# Mutational analysis of a minibinder against peptide deformylase

The target is bacterial peptide deformylase: MAIREIIKYGHPVLRMKAKPVEKIDDTINILVEDMIDTMIAAEGIGLAATQVAELVSVCIVNMGLIKEGTPPKAFINPEILKAEGSCVMEEGCLSIPDIREKVTRPEKIRVKYLDLGGVAHEEDCDGMLARVLQHEIDHLNGVLFIDRISPMKRKLLSKKLKKIAEESKIQVATTSAGGL

The starting minibinder is: MRRRRLTPEERREFMRIAFAAYRRFLRYARRYGLDEAKLARKKIEAIEEYIDYPDENSPEDILLLYFFPE

Computed backbone of the complex, before any changes:
């Protein structure tokens, strides 16, 4: 069990597409365990593997915040098959601290994914789970929630985003030493 | 998108639901040893923001994403 560093806006990994998981092995199980610990310590409701510098198609949702008593859930190779409706909700991101903005997204989705046991699922989701999954799946495609707000609102955030990106330069230097 | 001010009755119902949700998230914070004072400050911020800029989402959902970002 280990806390991993959360990559911040400006780090190039956040713009990279995650690769599909081909085999759910000990490496994936350890990653999921670490991601859960990292998400809880960072007080998040979701986390994508790219946010901890792992370019694999894995995200997690803190289901216990949605329905008390439910354990965190991993979604491997998640894919949105259908999306319908529209709702507006304010979003934040562990990789973009202190920024919140309203984002319009489909209200309902149909998602397919593998669980940690390698069992395939295809489910209709709505509400908070649908919102969080769309946010996390975007991360796996190199998309940030600030890409989904109006150009006017995005421009108003420029100074805050530059400040975050400056701190991210330190993370980039450290991560590069680890070998891309 | 149309925003309107909440009636006194709607505000009272919002606050009732918001405090119930806050108590649930406080139980979560205690379970995991998280900073309770931080949650209390975030609760105040989220409620004040909502009252100034009313939202059609439930008070629970508003607080949830304010406390625990994606």
């Amino acid at each position: 069990m280990a806390i991993r560093e959360i990559i911040k806006y400006g780090h190039p990994v956040l713009r990279m597409k995650a690769k599909p998981v081909e085999k759910i092995d000990d490496t994936i199980n350890i990653l999921v365990e670490d991601m859960i610990d990292t998400m809880i310590a960072a007080e998040g409701i979701g986390l994508a593997a790219t946010q901890v510098a792992e370019l694999v198609s894995v995200c997690i949702v803190n289901m216990g915040l949605i329905k008390e008593g439910t354990p965190p859930k991993a979604f491997i190779n998640p894919e949105i098959l259908k999306a319908e409706g529209s709702c507006v909700m304010e979003e934040g991101c562990l990789s973009i601290p202190d920024i919140r903005e309203k984002v319009t997204r489909p209200e309902k989705i149909r998602v397919k994914y593998l669980d940690l046991g390698g069992v395939a699922h295809e489910e209709d989701c709505d509400g908070m789970l649908a919102r969080v999954l769309q946010h996390e799946i975007d991360h796996l495609n190199g998309v940030l929630f600030i890409d989904r707000i109006s150009p006017m609102k995005r421009k108003l955030l420029s100074k805050k985003l530059k400040k975050i990106a400056e701190e991210s330069k330190i993370q980039v230097a450290t991560t590069s030493a680890g070998g891309l | 998108m149309r925003r309107r001010r909440l009636t006194p009755e709607e505000r009272r119902e919002f606050m009732r639901i918001a405090f119930a949700a806050y108590r649930r998230f406080l139980r979560y914070a205690r379970r995991y040893g998280l900073d309770e004072a931080k949650l209390a400050r975030k609760k105040i911020e989220a409620i004040e923001e909502y009252i100034d800029y009313p939202d059609e989402n439930s008070p629970e959902d508003i607080l949830l994403l304010y406390f625990f970002p994606e």

All structures and effects on binding described here are computational predictions, not measurements.

1. Leu65Pro is expected to reduce affinity sharply relative to the starting design, which remains the incumbent, or best design so far. In helix 3, binder Leu65 lies against target Met89 and Met128, and its backbone hydrogen-bonds to target Arg100. The mutant cannot be placed reliably, plausibly because proline distorts the helix and offers less hydrophobic surface.

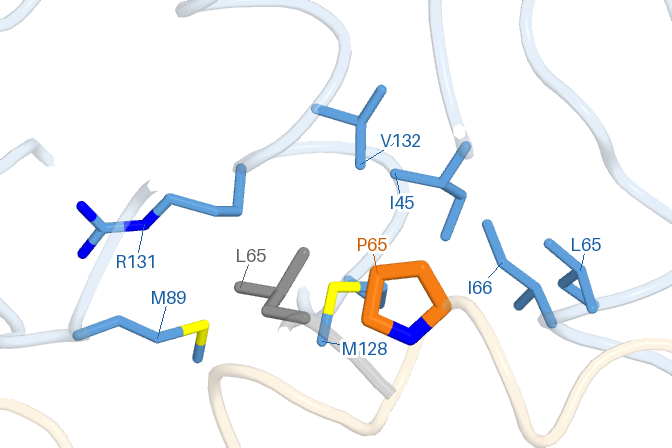
Leu65Pro overlaid on the earlier pose, with the old side chain gray, the new one orange and target residues, including Met89 and Met128, blue. Only one of the repeated predictions is pictured each time, with dashes for its possible hydrogen bonds; the text counts only contacts that most of the models share.

2. Phe68Val underperforms badly in silico and is discarded. Phe68, in the binder's C-terminal loop, rests against target Glu43, Gly44, Ile45 and Leu65. Valine is also hydrophobic but may be too short to span this patch, and no dependable complex emerges.

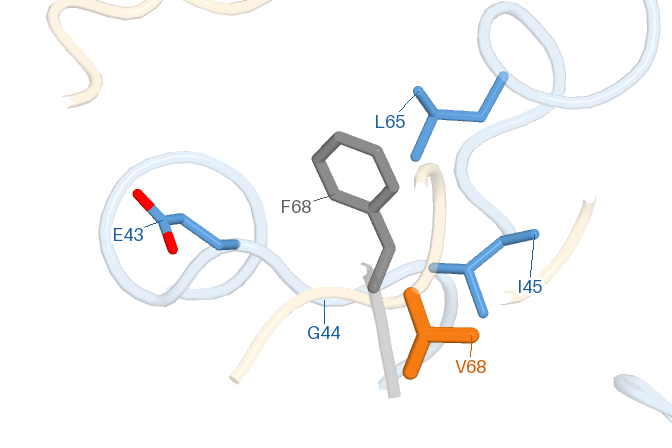
Phe68Val on the earlier pose, beside target Glu43, Gly44, Ile45 and Leu65.

3. Phe68Trp is much less likely to bind, by the model, so phenylalanine stays. The binding mode becomes uncertain even though the residue is still aromatic, suggesting that the larger indole fits poorly beside target Ile45 and Leu65.

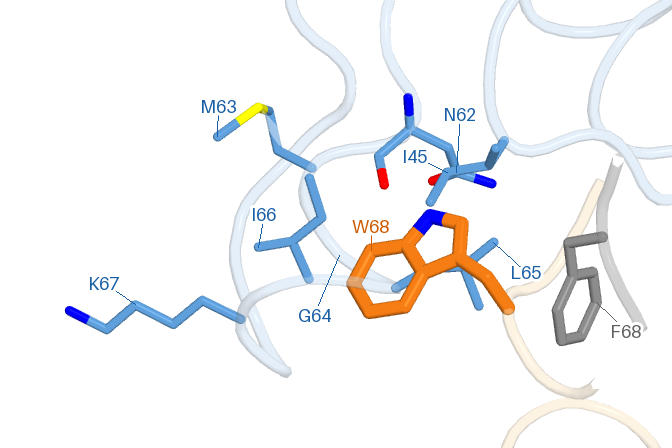
Phe68Trp on the earlier pose, near target Ile45, Asn62 and Leu65.

4. Arg24His is predicted to be very harmful and is dropped. From binder helix 1, Arg24 hydrogen-bonds to the backbone of target Leu65 and touches target Glu68. Histidine, shorter and mostly neutral, probably cannot reproduce these interactions, and the mutant's placement is unresolved.

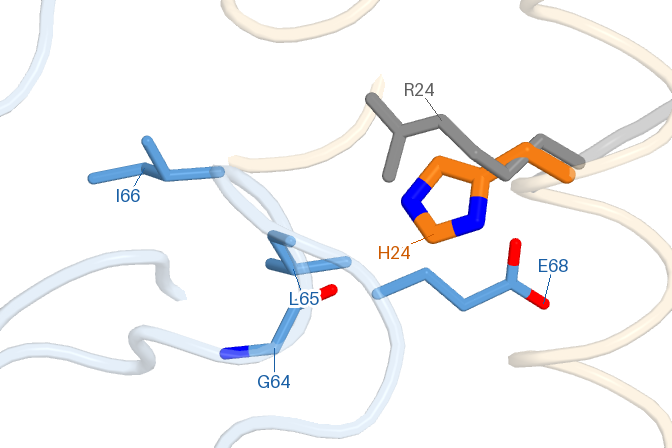
Arg24His with target Gly64, Leu65, Ile66 and Glu68.

5. With Phe68Tyr, a large fall in affinity is expected, and the incumbent stands. Only a hydroxyl is added, yet the model no longer settles on a complex. The site by target Ile45 and Leu65 may lack room or a partner for that polar group.

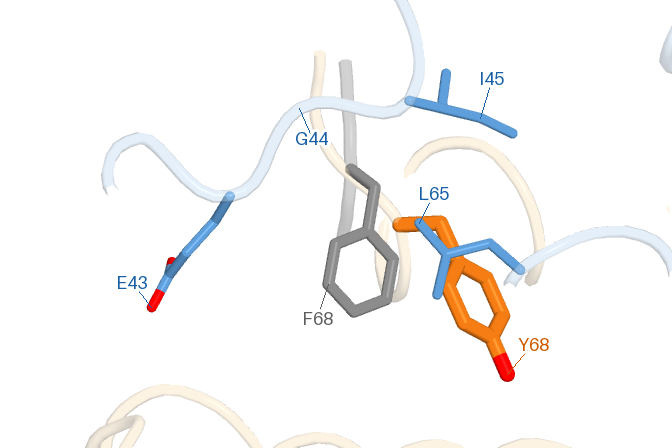
Phe68Tyr on the earlier pose, with target Glu43, Gly44, Ile45 and Leu65.

6. Arg27Tyr greatly underperforms the incumbent in silico and is rejected. Arg27, in binder helix 1, forms a salt bridge with target Glu68. Neutral tyrosine cannot supply the charge, which may partly explain why no clear binding arrangement is found.

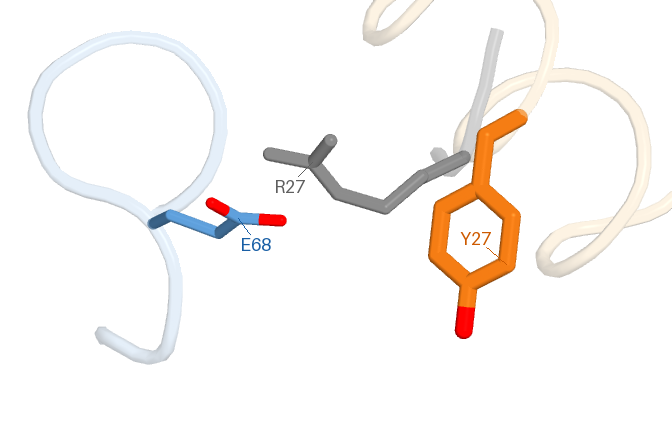
Arg27Tyr on the earlier pose, next to target Glu68.

7. Asp55Trp makes binding far less likely, by the model, and is set aside. This binder loop aspartate pairs with the positive charge of target Lys102. Tryptophan removes the pairing and adds bulk, either of which could account for the mutant's uncertain position.

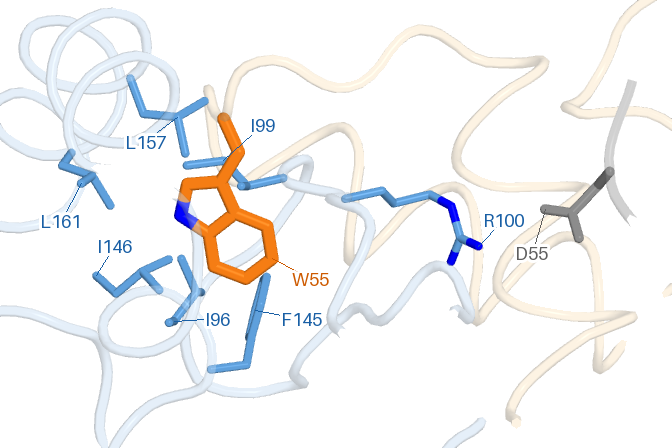
Asp55Trp on the earlier pose, near target Ile99, Arg100 and Phe145.

8. Tyr66Phe is predicted to be severely harmful, so tyrosine is retained. Tyr66, in binder helix 3, leans against target Arg100, whereas the mutant has no trustworthy placement. The hydroxyl appears to matter, although the contacts do not show why.

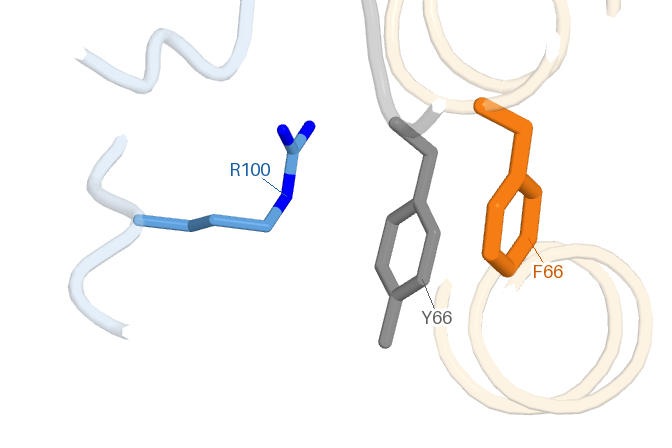
Tyr66Phe on the earlier pose, beside target Arg100.

9. Arg27Leu is expected to reduce affinity and is not kept. Leucine gives up the salt bridge to target Glu68 and finds no lasting contact of its own, while binder Arg24 also loses touch with that glutamate. The charge at position 27 may therefore help hold this part of helix 1 against the target.

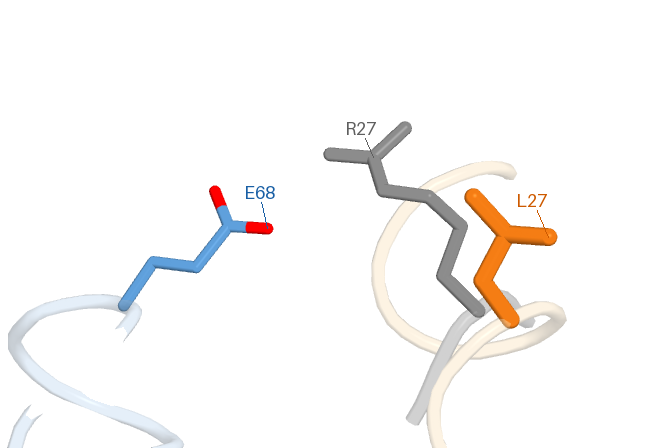
Arg27Leu with target Glu68.

10. For Phe68Ser, the model makes binding much less likely, leaving the incumbent unchanged. Small, polar serine presumably cannot cover target Ile45 and Leu65 as the phenyl ring does, and the complex is poorly defined.

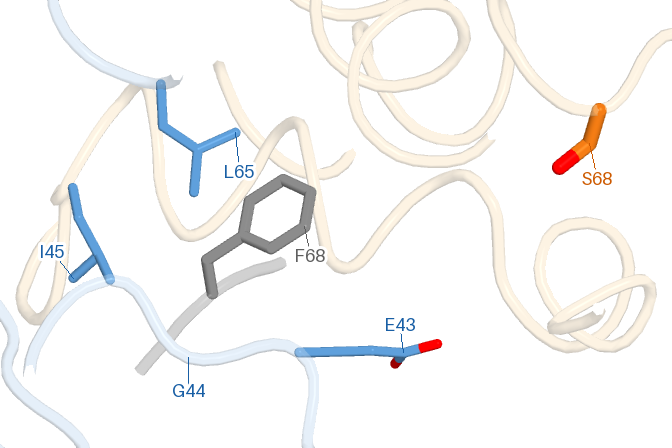
Phe68Ser on the earlier pose, near target Glu43, Gly44, Ile45 and Leu65.

11. Tyr66Ser underperforms by a wide margin in silico and is discarded. The ring that meets target Arg100 is gone, and no reliable binding mode remains. Taken with Tyr66Phe, this suggests that neither a ring nor a hydroxyl suffices alone.

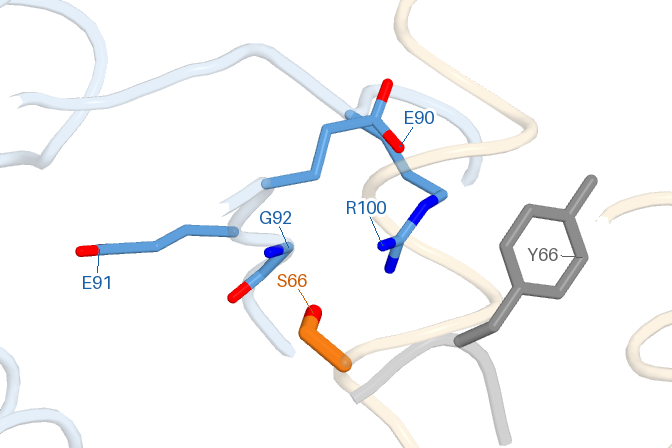
Tyr66Ser on the earlier pose, with target Glu90, Glu91, Gly92 and Arg100.

12. Arg24Trp is expected to reduce affinity greatly, so arginine stays. The mutant's orientation is uncertain. Like histidine, tryptophan can donate a hydrogen bond, but reaching the backbone of target Leu65 beside acidic Glu68 seems to call for a flexible, positively charged chain.

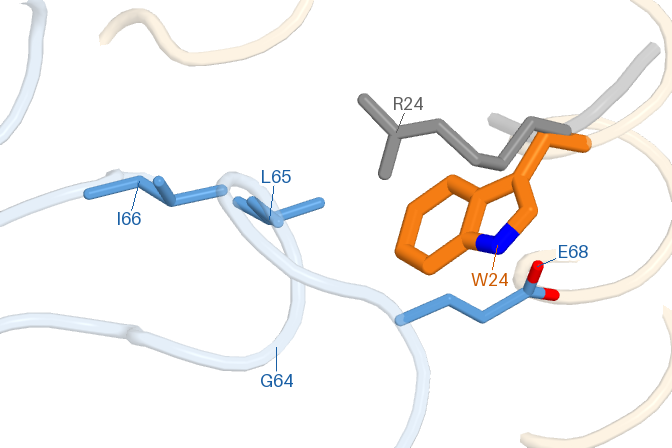
Arg24Trp on the earlier pose, beside target Gly64, Leu65, Ile66 and Glu68.

13. Tyr28Phe is predicted to be harmful and is dropped. Tyr28, in binder helix 1, hydrogen-bonds to target Asn62 and touches target Leu65. Phenylalanine contacts both, as well as target Ile40, but cannot make the hydrogen bond. That loss apparently outweighs the gains, which include a salt bridge from binder Lys42 to target Glu43.

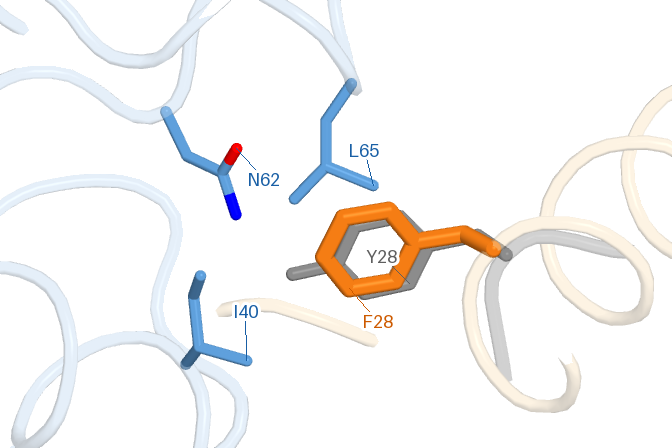
Tyr28Phe with target Ile40, Asn62 and Leu65.

14. Asp61Trp is far less likely to bind, by the model, and is rejected. Asp61, in binder helix 3, sits against target Met128. Although methionine often suits aromatic neighbours, tryptophan may be too bulky here, and the mutant cannot be positioned with any certainty.

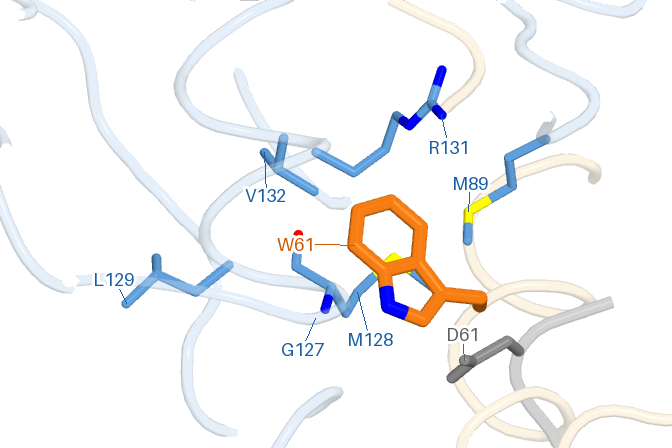
Asp61Trp on the earlier pose, near target Met89, Met128 and Arg131.

15. Glu70Ala is expected to enhance affinity, and this mutant becomes the incumbent. The binder's terminal glutamate touches target Glu91, Val132 and His135 and hydrogen-bonds to target Gly92, but brings its negative charge close to that of Glu91. Alanine keeps only the bond between its backbone and that of Gly92, along with the His135 contact. Relief of charge repulsion probably more than repays the lost interactions.

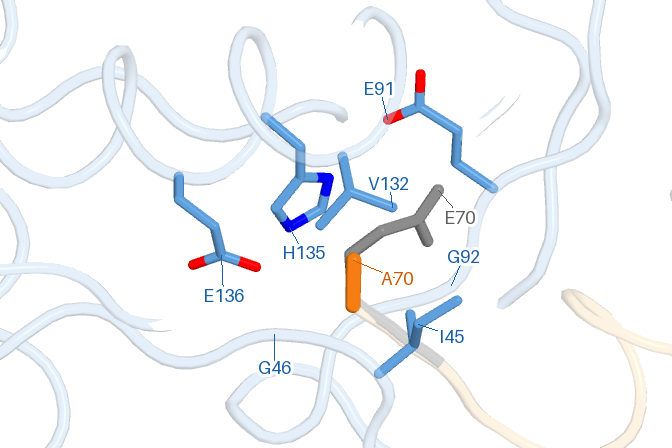
Glu70Ala with target Glu91, Gly92, Val132 and His135.

16. Asp61Gln, added to the Glu70Ala design, underperforms that incumbent in silico and is not carried forward. Glutamine preserves the contact with target Met128, while binder Asn57 loses its contact with target Met89. Position 61 may prefer a short or acidic side chain, but the contacts do not settle the cause.

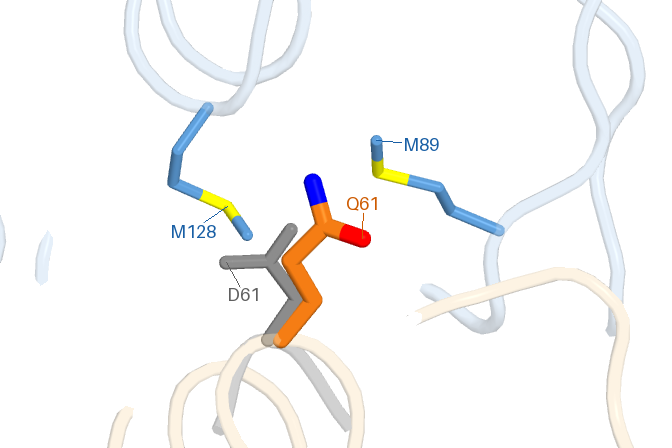
Asp61Gln with target Met89 and Met128.

17. Pro69Arg is predicted to be helpful and joins Glu70Ala in the incumbent. Like proline, arginine in this terminal loop lies along target Gly92, Cys93 and Leu94 and bonds backbone to backbone with target Ile45. It adds a similar hydrogen bond with target Glu43, and the backbone of binder Ala70 now bonds to target Gln51. The benefit plausibly comes from the main chain, since replacing proline frees an amide NH and loosens the loop. Binder Asn57 again loses its contact with target Met89, so that contact seems dispensable.

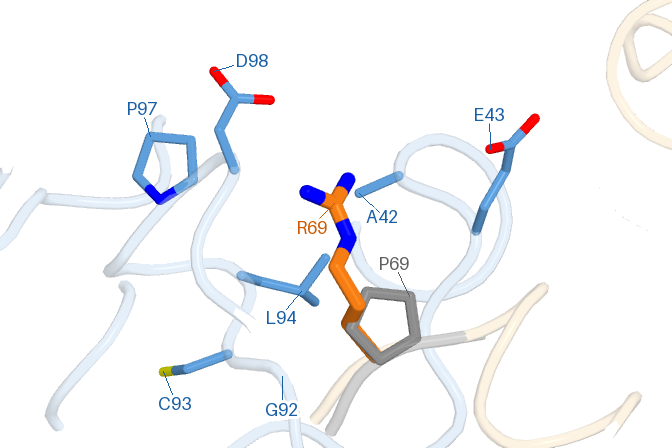
Pro69Arg with target Glu43, Gly92, Cys93 and Leu94.

The best design combines Pro69Arg and Glu70Ala and far outperforms the starting design in silico: MRRRRLTPEERREFMRIAFAAYRRFLRYARRYGLDEAKLARKKIEAIEEYIDYPDENSPEDILLLYFFRA

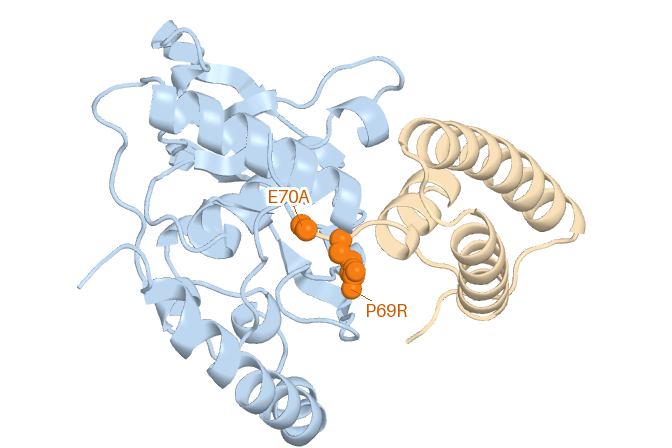
The final complex, with the target pale blue, the binder pale orange and the Pro69Arg and Glu70Ala side chains as orange spheres.

The predictions favor a binder whose C-terminal backbone hydrogen-bonds to target Glu43, Ile45, Gln51 and Gly92. They prefer small, neutral alanine to glutamate at binder position 70, near target Glu91, and arginine to proline at 69, probably for its free backbone NH. The hydrophobic contacts are best served, among the residues tried, by binder Leu65 against target Met89 and Met128 and by binder Phe68 against target Leu65, where smaller, larger and more polar replacements all fare poorly.

Around this core, the model favors binder arginines at 24 and 27 facing target Glu68, tyrosines at 28 and 66 facing target Asn62 and Arg100 respectively, and aspartates at 55 and 61 beside target Lys102 and Met128. It argues against removing these charges or tyrosine hydroxyls, putting bulky aromatic rings in place of the charged residues, and introducing proline at position 65 of helix 3.